# Substitutions in a minibinder against an Imperialibacter DUF7793 protein

Target, a DUF7793 domain-containing protein from Imperialibacter: MIENQYIKIWVEDNIMFGYYKVDEVSLEVANHMITTRVEACGEKTYPFLGDVSSVKTITKDARSAFAEGEGIKNMNACALVVGSPVNRLLGNFFLSVSKPTIPTRLFTSQEDALSWLSTFKKEKVD

Starting binder: MKYTPEEKAEIRKQAAKVVRYMRQASRAYKKYKAAGNEKDAEEIKKLFFSFLDQYEYLLKKLKQ

The two are predicted to dock like this:
Amino acid sequence: MIENQYIKIWVEDNIMFGYYKVDEVSLEVANHMITTRVEACGEKTYPFLGDVSSVKTITKDARSAFAEGEGIKNMNACALVVGSPVNRLLGNFFLSVSKPTIPTRLFTSQEDALSWLSTFKKEKVD
Amino acid sequence: MKYTPEEKAEIRKQAAKVVRYMRQASRAYKKYKAAGNEKDAEEIKKLFFSFLDQYEYLLKKLKQ
């Protein structure tokens, strides 16, 4: 588990979890969060569950930083748990504009997000 | 300077109206993109973000 003032990151059952601790995400904050996540991944790739339920606003440049490049590095699927209907509207619109290169979906419950992410886990040998 | 409960209720009504406009713009964007109408899709995308700016302004007023 890695935790700083912006994000708490851990791995459980071969899924990487990120809890976003701030209510406003600027580009500077986003870069810190992305760096923390990528460092936590090392050389591995994980399905990612991002809990953004505490986040109220994300700047345009921060949204772009999450959607490409380092923002999706070492991530084969992304499930975002949003805290409000407005944030779900924003996220869905952003996804329709940006069309990320990995499977990405928004959810209002962690249970649904985990169920969806389970299809991206590495298959067991045997 | 803080707003009264009555003023905050009006701000919430305005915010709800702006969210409805954002939903309409989002649906229109998807429709224009599906039809290949890139010019109107780009214009409605700008309108969506203009509504988002207004929404965020109203949220800041509620924090006061």

Every structure and binding outcome here is a prediction drawn from computed models, not a measurement.

## Trial 1: S26→E + Y55→V

After S26→E + Y55→V, is the binder predicted to bind more or less avidly?

Prediction: Less avidly, it seems. The binder gains an acid in helix 1 and loses an aromatic ring in helix 2. Neither version settles into a reliable pose, so contacts cannot explain the decline. The starting design remains the parent, the best design so far.

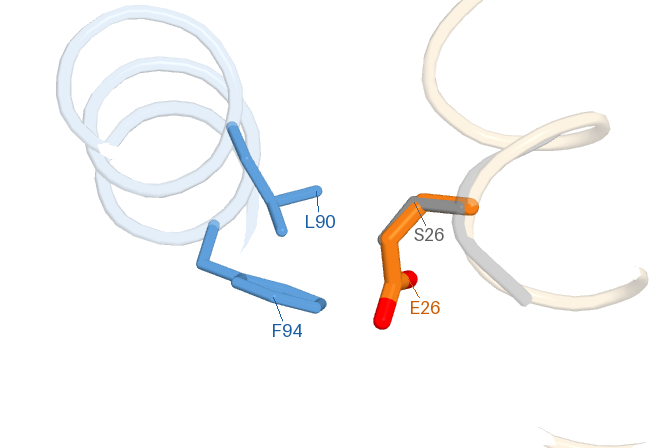
S26→E near target L90 and F94 in superposed models, with the old side chain gray, the new orange and target residues blue. Only one of the repeated predictions is pictured each time, with dashes for its possible hydrogen bonds; the text goes by what most predictions agree on, which may be fewer bonds.

## Trial 2: V19→E + F48→W

What is the computed verdict on V19→E + F48→W: tighter, looser or the same?

Prediction: Looser. Helix 1 trades a hydrophobic side chain for a charge, and helix 2 takes a bulkier ring. Placement on the target is still uncertain, leaving the cause open. Neither substitution is kept.

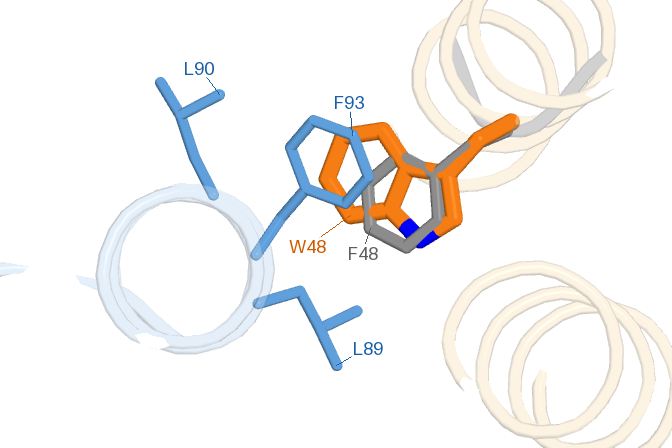
F48→W near target L89, L90 and F93 in superposed models.

## Trial 3: K30→Y + L52→A

Were the binder to carry K30→Y + L52→A, how would it fare against the parent?

Prediction: Likely better, and a well-defined pose appears. Binder Y30, in helix 1, rests against target F93 and S96 and hydrogen-bonds to S96. Binder A52, in helix 2, meets target L90. Tyrosine offers both a flat packing surface and a hydroxyl, while alanine may let the helix sit closer. Both carry forward, their contributions unseparated.

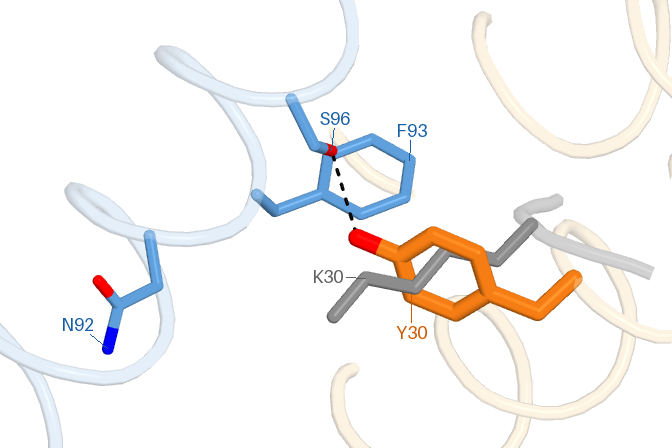
K30→Y beside target N92, F93 and S96.

## Trial 4: Y55→F + E56→Q

Is the Y55→F + E56→Q variant expected to bind worse?

Prediction: No, far better. In helix 2, F55 touches target V86 just as tyrosine did. Q56 keeps glutamate's contact with target T57 and adds a hydrogen bond to the backbone of I58. Its neutral amide can both donate and accept hydrogen bonds, which plausibly suits this loop. Binder M22 also gains contact with V86. The pair enters the parent.

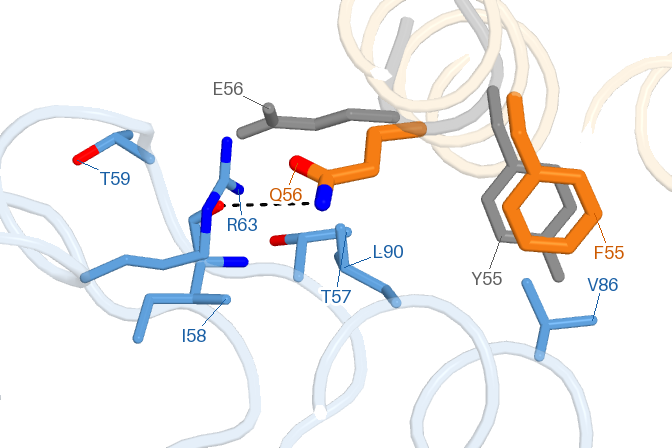
E56→Q and Y55→F with target T57, I58 and V86.

## Trial 5: Y30→D + F48→L + K60→A

How does Y30→D + F48→L + K60→A affect modeled binding strength?

Prediction: It falls sharply, and the pose becomes uncertain. In the parent, Y30 engages target F93 and S96, while F48 lies against L89, L90 and F93. Removing both rings probably strips cover from this hydrophobic patch. Binder K60 only grazes target E24, making it a weaker suspect. The parent stands.

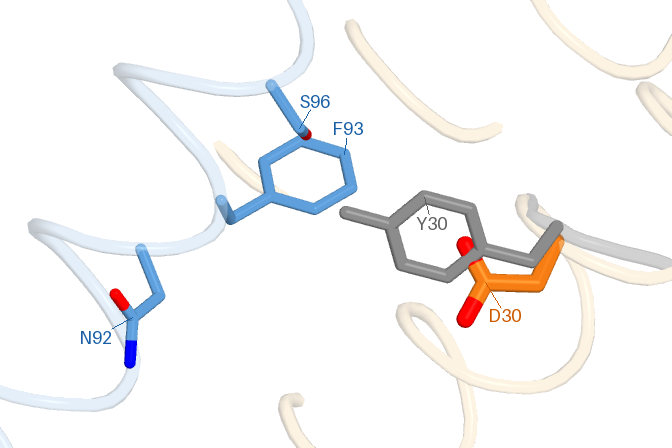
Y30→D near target F93 and S96 in superposed models.

## Trial 6: R23→L + Y30→F + F49→D

Does R23→L + Y30→F + F49→D strengthen predicted binding?

Prediction: No, binding gets much weaker, with no dependable pose. The parent's F49 nestles among target L90, F93, F94 and V97, where burying an aspartate should be costly. Binder F30 also lacks the hydroxyl for bonding to S96, and L23 replaces an arginine that leans on target L89. All three are discarded.

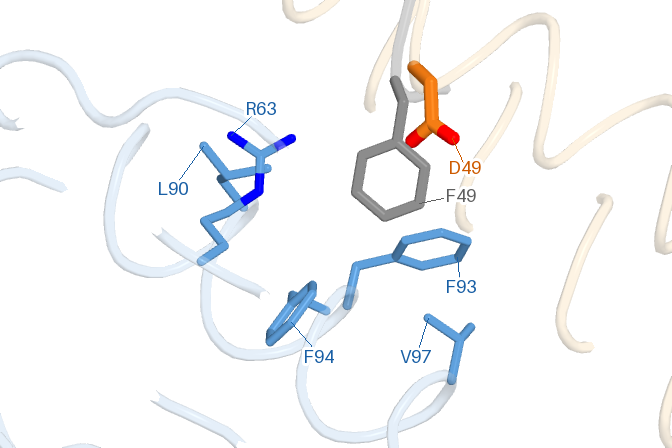
F49→D near target L90, F93, F94 and V97 in superposed models.

## Trial 7: Y30→K + F49→L + K63→R

After Y30→K + F49→L + K63→R, is modeled binding more or less avid?

Prediction: Much less avid, it seems, and the pose is unresolved. Binder position 30 reverts to lysine, giving up its ring. L49 is hydrophobic but may cover the target less fully than phenylalanine. Arginine preserves the charge with which binder K63 pairs with target D23 and E24, though its shape differs. Nothing carries forward.

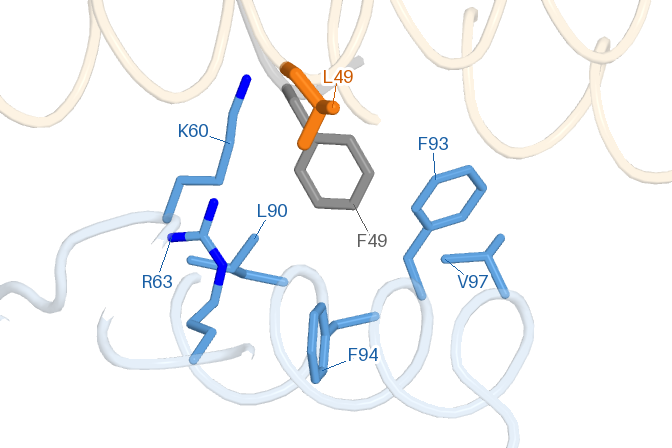
F49→L near target L90, F93, F94 and V97 in superposed models.

## Trial 8: Q14→K + S26→Q + F55→Y

What is the computed verdict on Q14→K + S26→Q + F55→Y: tighter, looser or the same?

Prediction: Tighter. Binder position 14, in helix 1, has no lasting target contact either way. Q26 touches target F93 as serine did, perhaps offering more surface, and Y55 still meets V86. Binder Y30 loses its packing against S96 but keeps the hydrogen bond. These contacts do not clearly explain the gain. All three join the parent, and the return of Y55 hints that Q56 mattered more in trial 4.

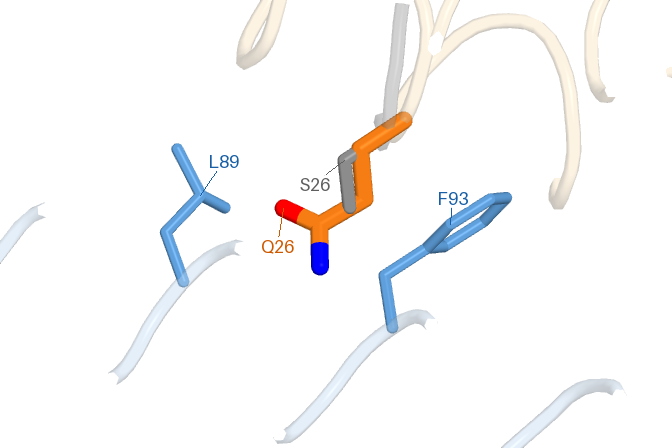
S26→Q beside target L89 and F93.

## Trial 9: Q26→A + Q56→K

Were the binder to carry Q26→A + Q56→K, how would it compare with the parent?

Prediction: Likely far worse, with no settled pose. Alanine shortens the side chain facing target F93. Lysine replaces the amide bonded to the target's I58 backbone with a longer, charged group that may fit the loop poorly. Both glutamines stay.

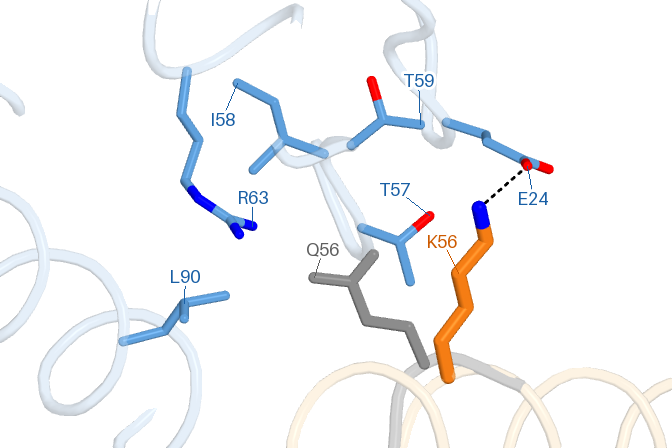
Q56→K with target T57, I58 and R63.

## Trial 10: V19→I + Q56→H + K60→N

Is the V19→I + Q56→H + K60→N variant expected to bind worse?

Prediction: Yes, far worse, and its placement is unreliable. Isoleucine adds bulk where binder V19 meets target V86. Histidine may not reproduce glutamine's bonding geometry at the I58 backbone, and asparagine removes a positive charge that lies against target E24. Any could contribute, and none is kept.

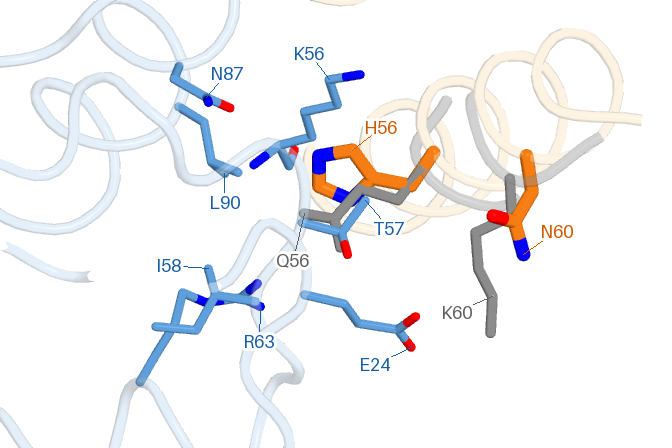
Q56→H and K60→N with target E24, T57 and I58.

## Trial 11: Y21→F + R27→A + F49→Y

What does Y21→F + R27→A + F49→Y do to modeled binding strength?

Prediction: It drops steeply, leaving no clear pose. Binder Y21 and R27, in helix 1, make no persistent target contact, so suspicion falls on position 49. An added hydroxyl there could be crowded or left unpaired among target L90, F93, F94 and V97, although indirect effects of the other substitutions remain possible. The parent is unchanged.

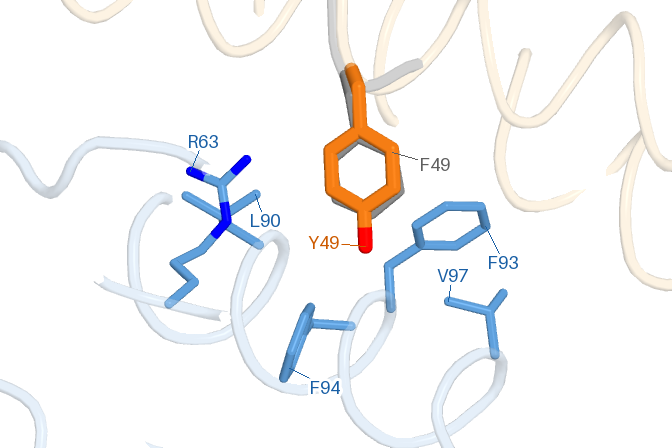
F49→Y with target L90, F93, F94 and V97.

## Trial 12: V18→A + Q26→S + Q56→M

Does V18→A + Q26→S + Q56→M strengthen predicted binding?

Prediction: No, binding gets weaker, though the pose holds. Binder M56 lies against target T57 and I58, but the backbone hydrogen bond is gone. S26 still touches F93, and position 18 stays out of steady contact. Elsewhere, binder A52 loses target L90, Y30 regains packing against S96, and D53 forms a salt bridge with target R63. The lost contacts seem to outweigh the gains, and the variant is dropped.

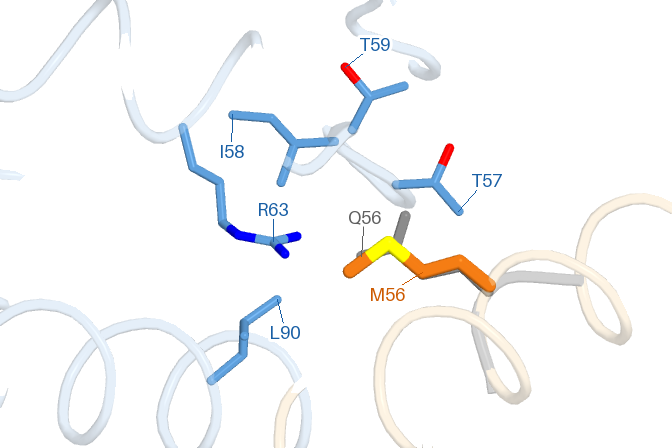
Q56→M with target T57, I58 and R63.

## Trial 13: F48→V + Q56→M

After F48→V + Q56→M, is the binder predicted to bind more or less avidly?

Prediction: Far less avidly, it seems, without a trustworthy pose. Methionine again removes the amide that bonds to target I58. Since a pose survives that substitution in trial 12, V48 is the likelier cause of the additional damage: valine is probably too short to span target L89, L90 and F93. Neither is adopted.

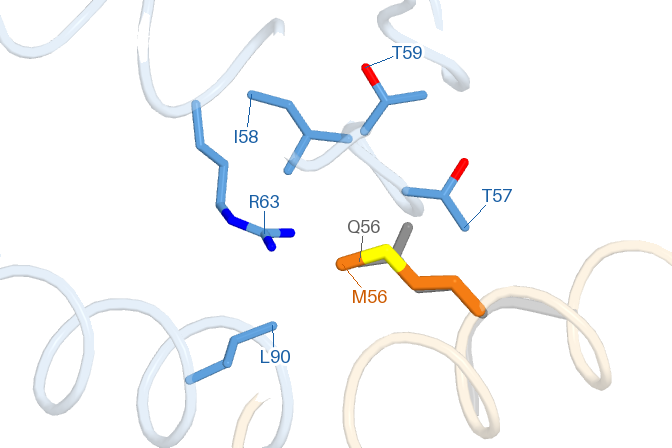
Q56→M with target T57, I58 and L90.

## Trial 14: F48→M + A52→P + D53→Y

What is the computed verdict on F48→M + A52→P + D53→Y: tighter, looser or the same?

Prediction: Much looser, with the pose in doubt. Methionine replaces the ring covering target L89, L90 and F93. Proline lacks a backbone NH and may distort helix 2 just where it meets L90. Tyrosine removes an acid that brushes target R63. Their effects cannot be separated, and the parent stays.

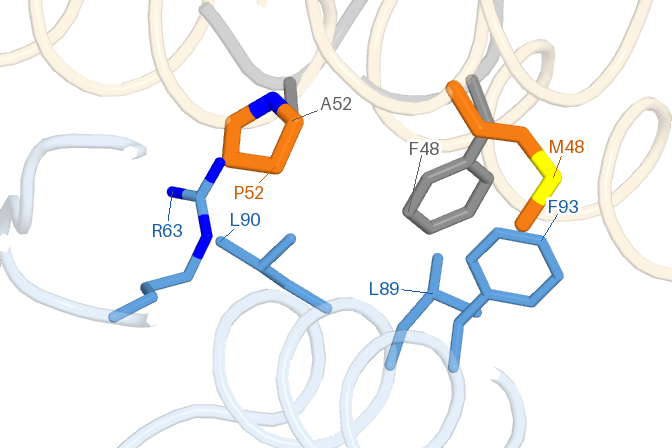
F48→M and A52→P near target L89, L90 and F93 in superposed models.

## Trial 15: R23→W + Y29→S + K45→R

Were the binder to carry R23→W + Y29→S + K45→R, how would it fare against the parent?

Prediction: Likely far worse, with no firm placement. In the parent, Y29 and K45 reach target F93 and V97 from separate helices. Serine gives up most of tyrosine's packing surface, arginine has a broader tip than lysine, and tryptophan may crowd target L89. All three are set aside.

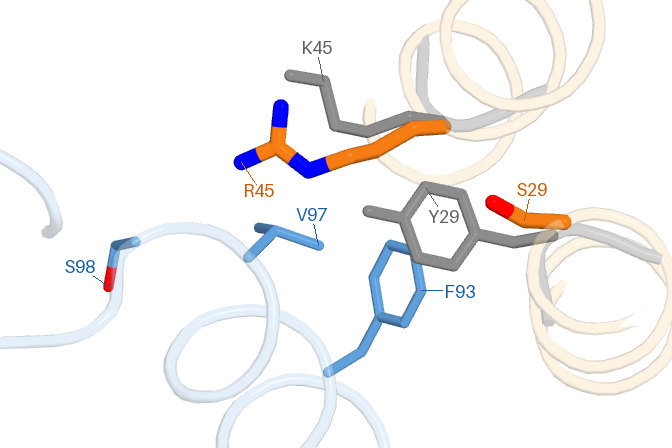
K45→R and Y29→S near target F93 and V97 in superposed models.

## Trial 16: Q24→K + S50→D + D53→E

Is the Q24→K + S50→D + D53→E variant expected to bind worse?

Prediction: No, better. In helix 2, E53 forms a salt bridge with target R63, which aspartate only brushes in the parent. The extra methylene plausibly makes that pairing easier. Binder positions 24 and 50 have no steady target contact before or after, though their new charges could contribute. Binder Y30 stops packing against F93 but retains its bond to S96. All three carry forward.

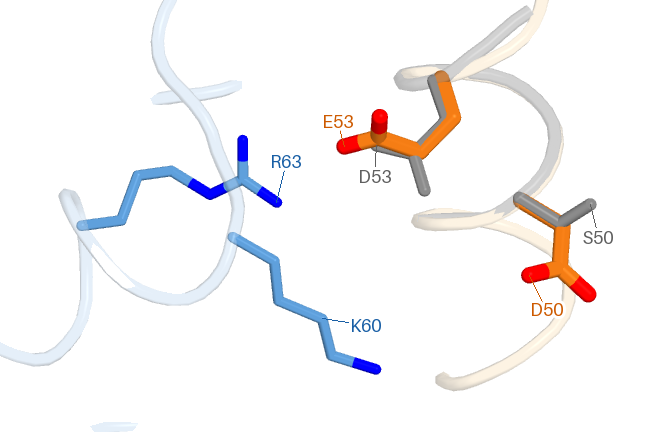
D53→E and S50→D with target K60 and R63.

## What this target wants from a binder

The best design comes from trial 16. It has a confidently modeled interface and is predicted to bind far better than the starting design.

Final binder: MKYTPEEKAEIRKKAAKVVRYMRKAQRAYYKYKAAGNEKDAEEIKKLFFDFAEQYQYLLKKLKQ

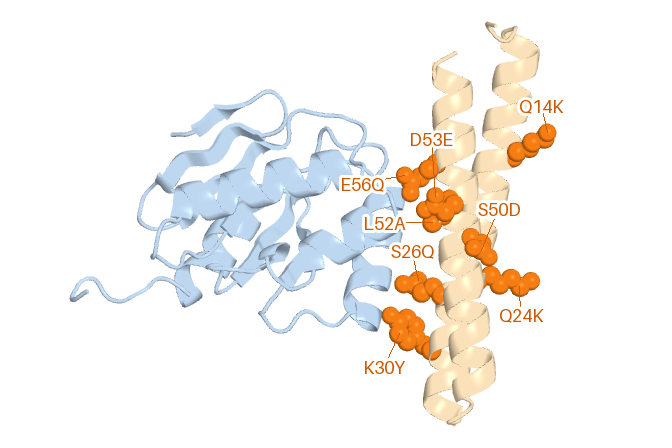
The final complex, with the target pale blue, the binder pale orange and side chains that differ from the start as orange spheres.

The predictions favor broad hydrophobic cover for the target's helical patch of V86, L89, L90, F93, F94 and V97. Binder F48 and F49 sit at its center, with small A52 against L90. Around them, binder V19, M22 and Y55 meet V86, M22 and R23 meet L89, and Q26, Y29 and K45 meet F93, the last two also reaching V97.

At the edges, the models favor well-placed polar groups: binder Y30 bonding to target S96, Q56 to the I58 backbone, E53 pairing with R63, and K63 with D23. Binder Q56 and L59 also rest on target T57.

They disfavor replacing either central phenylalanine, giving up Y30 or Q56, shrinking Y29, or putting proline in helix 2. Because every trial combines substitutions, these preferences for individual positions remain inferences.